# Substitutions in a minibinder against a DUF501 protein

The target was a bacterial DUF501 domain-containing protein.

Target sequence: MDDADRNRVAELLGRTPEGAFEVVVRDPADDPVGTPVVIRNHPLLDDGRPMPTRFWLVGDDLRSRVGTLESTGGVRAAEAACDPAELAAAHDRYARERDAAIPADHDGHRPSGGVGGTRLGVKCLHAHYAWFLAGGDDPVGRWVHERLKRERPDSEPGDDEEATGG

Starting binder: NEFEELMNNLLQHARDLLKDLIEEYKKFVRKLENGEGVPKDVIYDFLDYAREFFYIMELVVEWMIKLIKEYLAQ

This is the structural model for those sequences.
Amino acid sequence: MDDADRNRVAELLGRTPEGAFEVVVRDPADDPVGTPVVIRNHPLLDDGRPMPTRFWLVGDDLRSRVGTLESTGGVRAAEAACDPAELAAAHDRYARERDAAIPADHDGHRPSGGVGGTRLGVKCLHAHYAWFLAGGDDPVGRWVHERLKRERPDSEPGDDEEATGG
Amino acid sequence: NEFEELMNNLLQHARDLLKDLIEEYKKFVRKLENGEGVPKDVIYDFLDYAREFFYIMELVVEWMIKLIKEYLAQ
Repeated sequence: MDDADRNRVAELLGRTPEGAFEVVVRDPADDPVGTPVVIRNHPLLDDGRPMPTRFWLVGDDLRSRVGTLESTGGVRAAEAACDPAELAAAHDRYARERDAAIPADHDGHRPSGGVGGTRLGVKCLHAHYAWFLAGGDDPVGRWVHERLKRERPDSEPGDDEEATGG
Repeated sequence: NEFEELMNNLLQHARDLLKDLIEEYKKFVRKLENGEGVPKDVIYDFLDYAREFFYIMELVVEWMIKLIKEYLAQ
């Protein structure tokens, strides 16, 4: 990761990240390198404090679109649409991936919880979608992705999907 | 109407987040009363959870402000 990425992400977030990160998803439409869309945070901040949120959605367009989805009741809808056992397993996968990145000799407080620090259920669609875009197996992130595809008229959603997906 | 419906959804989301915070606070108090672990670890675990709660709540408020501005611009 270079200084250009650090500066771009700070601009997109409106603040300087307190820990190390990597840009793991880019939107290539804007320039040859691509504008950051998702970052993967180091599980520890620079001062050793825990960073529970492994993936942040930083791209302005997708952040706004996910926010709109949340304003239409998306958090409760996504939780209701997902099998609770699959959701719990997703939180476990998220936490295990994050924990594996903690140095083995770390002796301080460790991050806890699943996606976005969640203990149970769905707390925030932004964190789930960020993980899904980064390649995570997240039923909530997948649900968000399908909803955003329907939102764009030039996308090619199947009409029969609405009859079954409700 | 549509504006009212969207605002009600955001309010319900905020209420759900607050309920989760209250439940985590109750667990935190129980751990202190039971003497589980070093008190510093228990305190930091709750403070980290509360920090994430406020970050998410800030997003909810930003969405509410955006909706209000859009409504007023019409």

All structures and outcomes here were predicted computationally, and none was tested by experiment.

## Trial 1

Consider L to E at position 67, where the leucine in the binder's second helix grazed target S71. Relative to the parent (the best design so far), predicted affinity was lowered. The variant could not be placed reliably, leaving the cause unclear, and the starting design was kept.

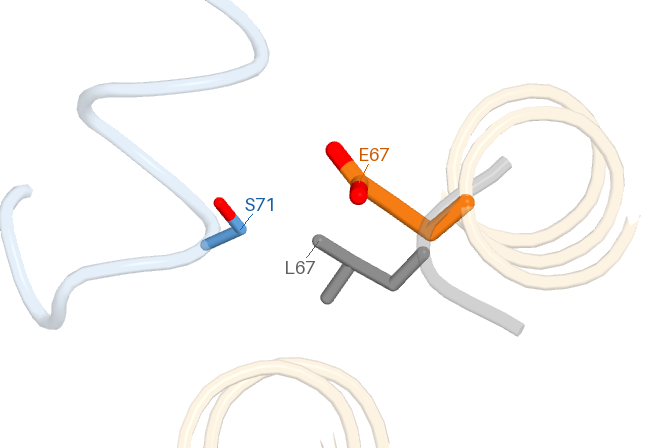
L to E at position 67 near target S71, with the old side chain gray, the new one orange and the target blue. Here and below, any dashes link polar atoms that lie close in one sampled model; the text follows the consensus of the predictions, so the two can differ.

## Trial 2

This trial paired L to F at position 10, in the first helix, with Y to A at position 49, in the second. The old residues touched target S71 and R119, respectively. Bearing both substitutions, the binder was predicted to bind far less strongly. No dependable pose emerged, and neither change could be blamed individually.

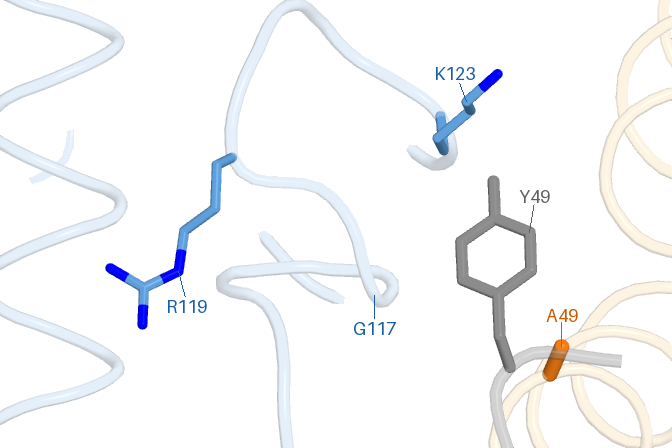
Y to A at position 49, with target G117, R119 and K123.

## Trial 3

The first helix received L to R at position 6 and E to Y at position 24. The leucine had touched target T72, and the glutamate had formed a salt bridge with target R119. The modelled binder engaged less tightly than the parent. Its R6 hydrogen-bonded to target S71, but Y24 found no lasting partner, so the lost charge pair may have outweighed the gain.

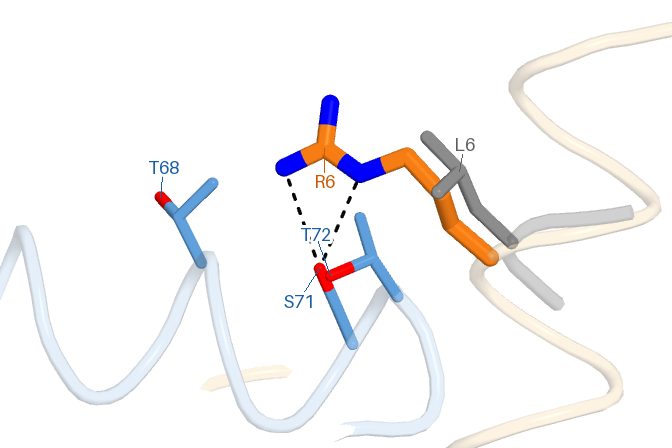
L to R at position 6, with target T68, S71 and T72.

## Trial 4

Consider H to I at position 13, where the first-helix histidine lay against target V75 and hydrogen-bonded to the backbone of target K123. Predicted affinity fell sharply. The variant's placement was uncertain, but an isoleucine side chain cannot make that bond, a plausible reason for the loss.

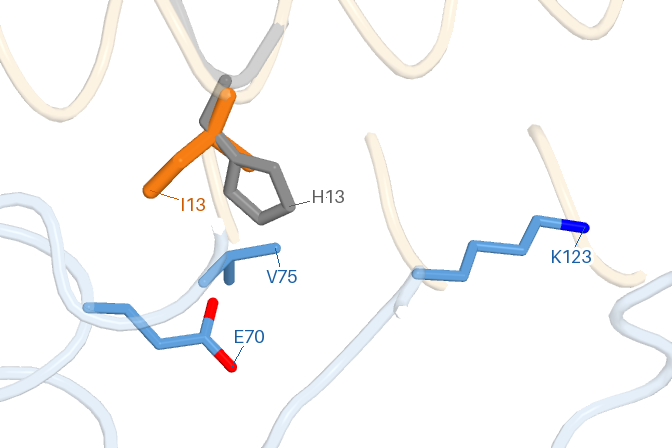
H to I at position 13, overlaid on the parent's pose, with target E70, V75 and K123.

## Trial 5

Y to D at position 49 replaced the ring resting against target R119. Bearing this substitution, the binder was expected to bind less strongly. Aspartate can pair with arginine, but no reliable pose emerged. The broad tyrosine ring may have mattered more than charge.

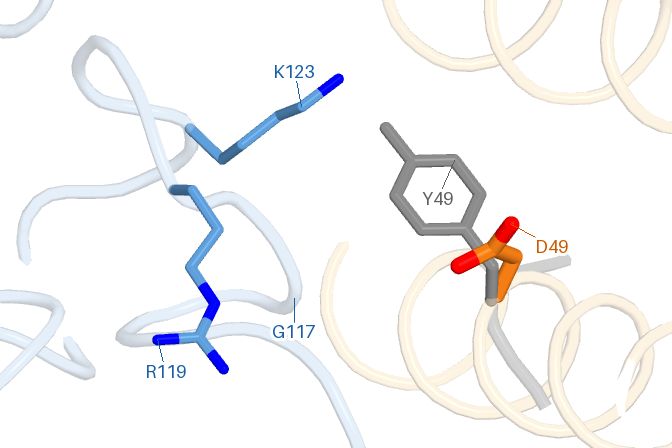
Y to D at position 49, with target G117, R119 and K123.

## Trial 6

W to H at position 63 changed a second-helix residue lying against target G67. The binder was predicted to engage far more tightly and became the parent. Its H63 touched target G67 and T68 and hydrogen-bonded to the T68 backbone. Elsewhere, binder L10 reached target E70, while binder D45 lost a backbone hydrogen bond to target H109. A medium-sized polar side chain probably suited this target helix better than bulky tryptophan.

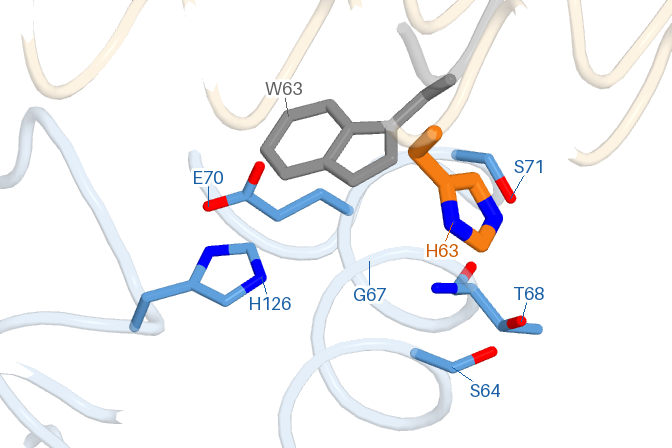
W to H at position 63, with target residues including G67, T68 and S71.

## Trial 7

Consider V to I at position 61, which had no stable target contact, with H to Q at position 63, which touched target G67 and T68. Predicted affinity was essentially unchanged, and the parent stayed. Binder Q63 kept only the G67 contact, suggesting that the bond to T68 was dispensable.

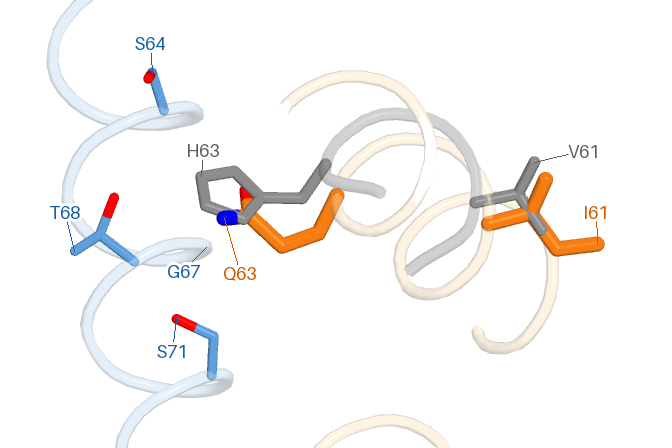
H to Q at position 63 and V to I at position 61, with target S64, G67, T68 and S71.

## Trial 8

L to N at position 6 replaced a leucine touching target S71. Bearing it, the binder had about the same predicted strength and was not retained. Asparagine kept that contact, so the site apparently did not require a hydrophobic residue.

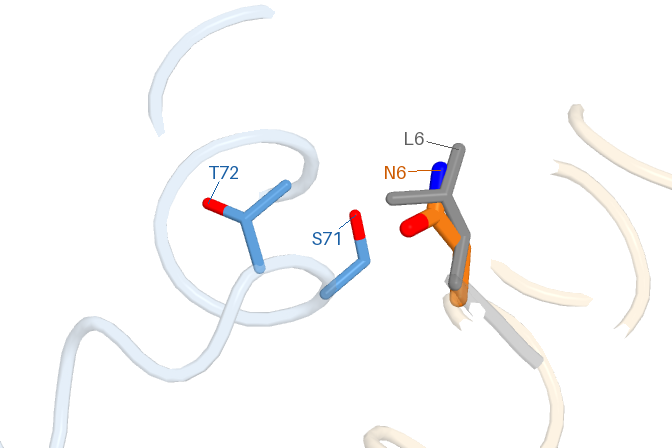
L to N at position 6, with target S71 and T72.

## Trial 9

A to L at position 50, a second-helix site without lasting target contact, accompanied H to Q at position 63, beside target G67 and T68. The modelled binder engaged more tightly and became the parent. Its L50 still had no regular target partner, and Q63 touched only G67, so contacts did not explain the gain. Leucine might have improved the binder's internal packing, but it was never tested alone.

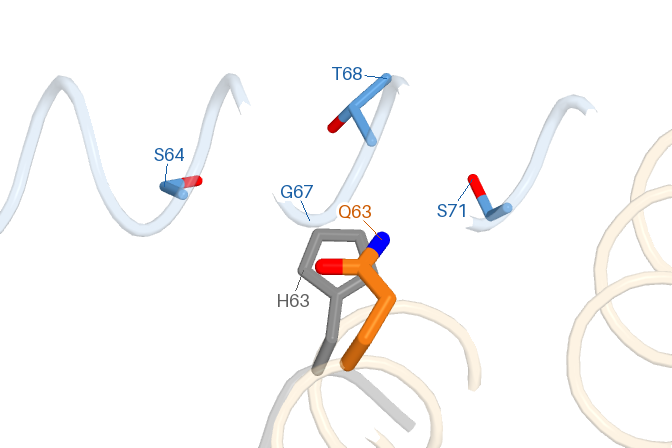
H to Q at position 63, with target S64, G67, T68 and S71.

## Trial 10

Consider R to M at position 51. This second-helix arginine formed a salt bridge with target E18 and touched target P52, but sat near the target's positive R49. Predicted affinity hardly moved, and the parent stayed. Methionine kept the P52 contact; losing an attraction and a repulsion together may have balanced out.

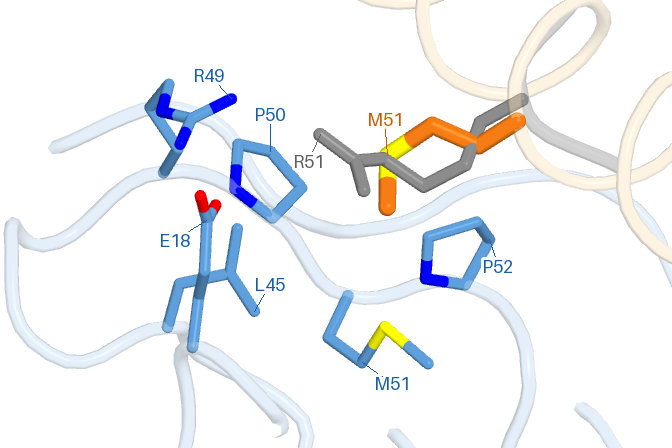
R to M at position 51, with target residues including E18, R49 and P52.

## Trial 11

E to D at position 62 shortened a second-helix side chain salt-bridged to target R63. With this substitution, the binder was predicted to bind less strongly. Aspartate only brushed R63, and binder Y55 lost contact with target T53. The charge was conserved, so the bridge probably needed glutamate's reach.

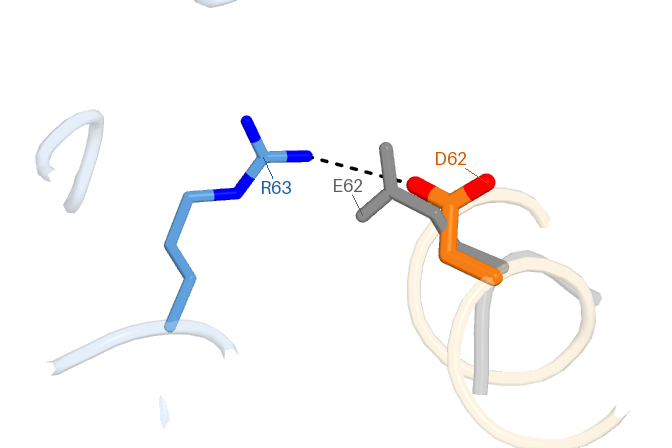
E to D at position 62, with target R63.

## Trial 12

The second helix received I to E at position 56 and K to Y at position 66. The isoleucine had lain against target G116 and C124, while the lysine hydrogen-bonded to target S64 and T68. The modelled binder engaged less tightly than the parent. Its E56 touched target K123 and C124, and Y66 merely grazed T68. Either partly burying a charge or losing the lysine's bonds could have been responsible.

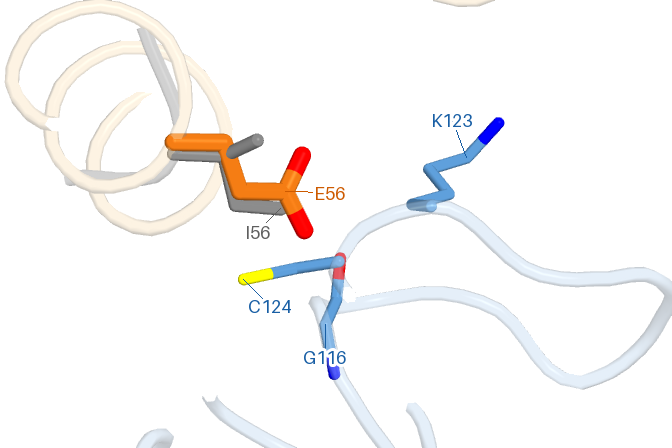
I to E at position 56, with target G116, K123 and C124.

## Trial 13

Consider L to N at position 6, N to K at position 34, Y to M at position 55 and L to E at position 67. Binder L6 had touched target S71 and T72, Y55 lay against target T53 and W56, L67 grazed target S71, and N34 had no stable target contact. Predicted affinity was raised, and all four substitutions entered the parent.

Binder E67 now hydrogen-bonded to target S71, which binder N6 and Q63 also touched. M55 kept the tyrosine's partners, K34 stayed unengaged, and binder L59 gained target W56. Polar contacts around S71 may have helped, but no substitution earned sole credit. E67 alone had been unfavorable earlier, so its effect may have depended on its neighbors.

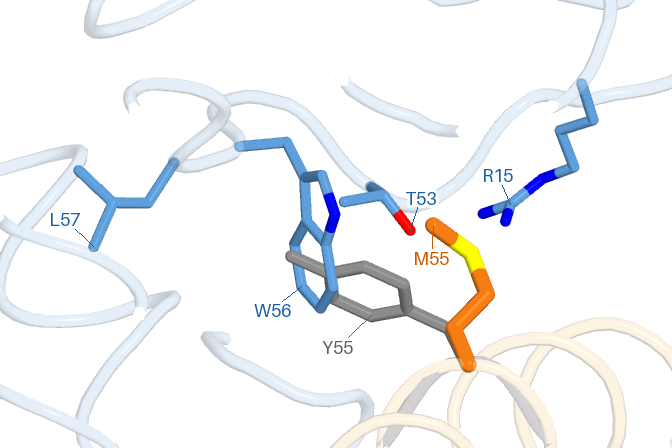
Y to M at position 55, with target R15, T53, W56 and L57.

## Trial 14

L to V at position 59 shrank a second-helix residue touching target W56 and H126. Bearing it, the binder had roughly unchanged predicted strength, and the parent stayed. Valine kept both contacts, while binder D48 switched its hydrogen bonding from target H109 to S112. Either hydrophobic side chain seemed adequate.

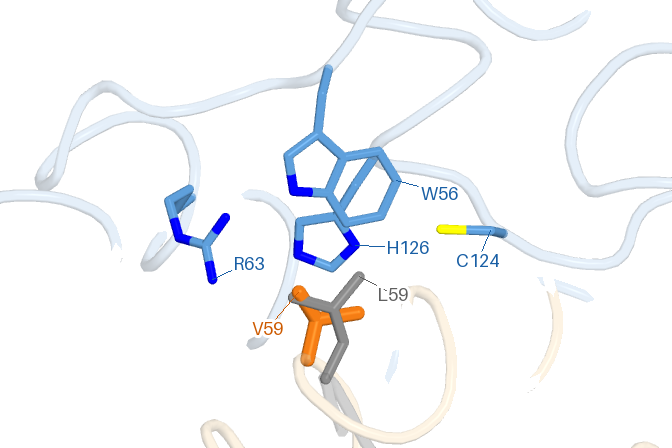
L to V at position 59, with target W56, R63, C124 and H126.

## Trial 15

This trial combined N to E at position 6, N to K at position 9, D to E at position 20 and Y to F at position 44. Both asparagines had touched target S71, with N9 hydrogen-bonding to its backbone. Binder D20 had paired with target K123, and Y44 rested against target H109. The binder was predicted to engage far less tightly than the parent.

Its K9 shifted to target T72 and G73 and lost the backbone bond, while the other substituted residues kept their partners. Binder D48, Y49 and R51 also lost interactions. Position 9 was a plausible culprit, though not isolated.

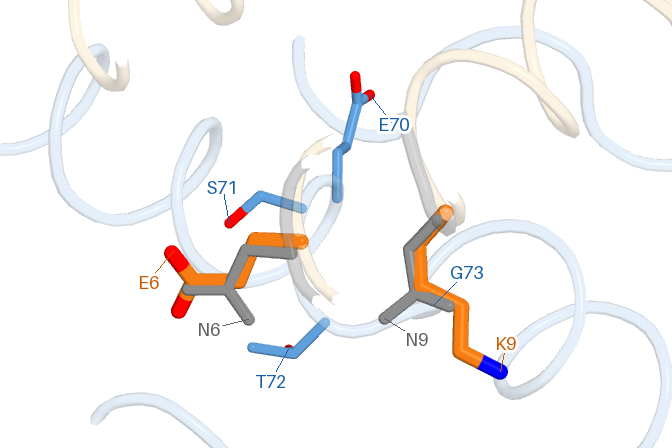
N to K at position 9 and N to E at position 6, with target E70, S71, T72 and G73.

## Trial 16

Consider R to E at position 51, beside target E18, R49 and P52, with M to Y at position 55, against target T53 and W56. Predicted affinity was greatly lowered. Binder E51 formed a salt bridge with R49 but lost E18 and P52, and Y55 kept only W56. Binder N9, D48 and Y49 lost interactions too. Earlier parents had carried Y55, which cast suspicion on the charge reversal without proving it responsible.

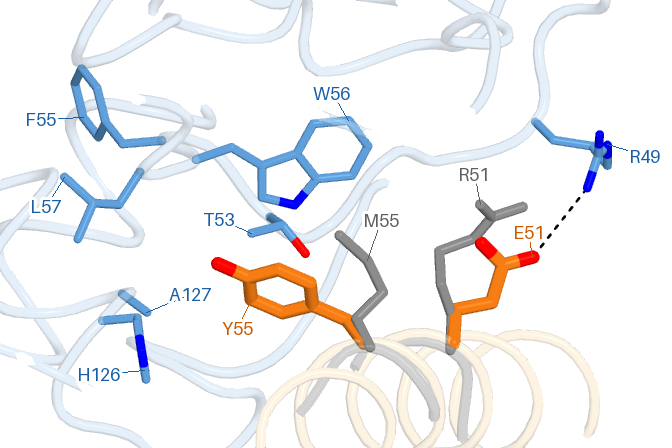
R to E at position 51 and M to Y at position 55, with target residues including R49, T53 and W56.

## Trial 17

The substitutions were N to Q at position 9, H to V at position 13, I to Q at position 56 and Q to S at position 63. Binder N9 and H13 had bonded to the target backbone at S71 and K123, respectively. I56 had touched target G116, K123 and C124, and Q63 target G67 and S71. The modelled binder engaged far less tightly than the parent.

Both backbone bonds vanished, binder S63 scarcely reached G67, and binder Q12, L17 and D20 lost packing contacts. Binder Q56 gained a backbone bond to G116, which apparently could not offset a loosened first helix.

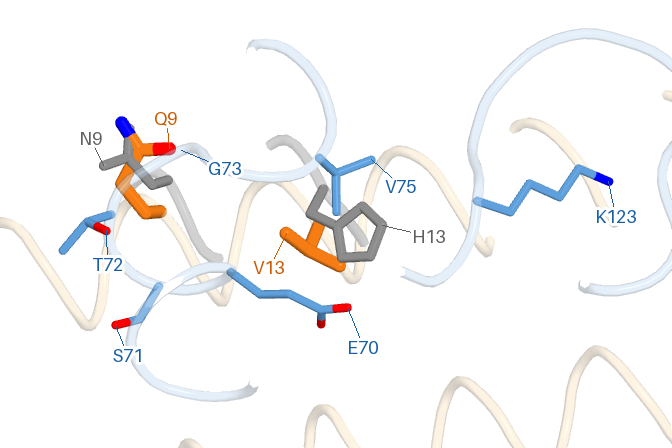
N to Q at position 9 and H to V at position 13, with target residues including E70, S71, V75 and K123.

## What the predictions favor

The best design came from trial 13 and was predicted to bind far more strongly than the start. It carried the new residues N6, K34, L50, M55, Q63 and E67.

Final binder: NEFEENMNNLLQHARDLLKDLIEEYKKFVRKLEKGEGVPKDVIYDFLDYLREFFMIMELVVEQMIKEIKEYLAQ

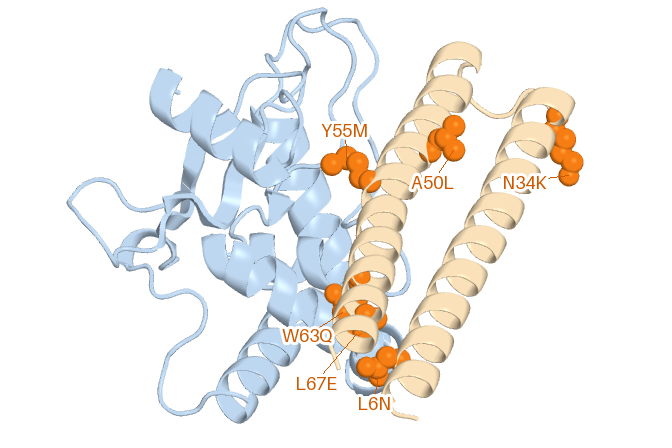
The final complex, with the target pale blue, the binder pale orange and side chains that differ from the start as orange spheres.

On the binder's first helix, the predictions favor side chains that hydrogen-bond to the target backbone: H13 to target K123 and, less certainly, N9 to target S71. Acidic D16 and D20 complement target R76 and K123.

On the second helix, they favor tyrosine at 49, hydrophobic residues at 55, 56 and 59 against target W56, C124 and H126, and a medium-sized polar residue at 63. Binder E62 supplies the reach for target R63, while binder K66 and E67 hydrogen-bond along target S64, T68 and S71. Binder D41, D45, D48 and E52 bond to target loops at H109, S112 and T53, but were never varied.

The predictions argue against tryptophan at 63, aspartate at 49 or 62, and aliphatic replacements for H13. On the weaker evidence of combined substitutions, they also discourage longer side chains at 9, negative charge at 51 or 56, and tyrosine at 66.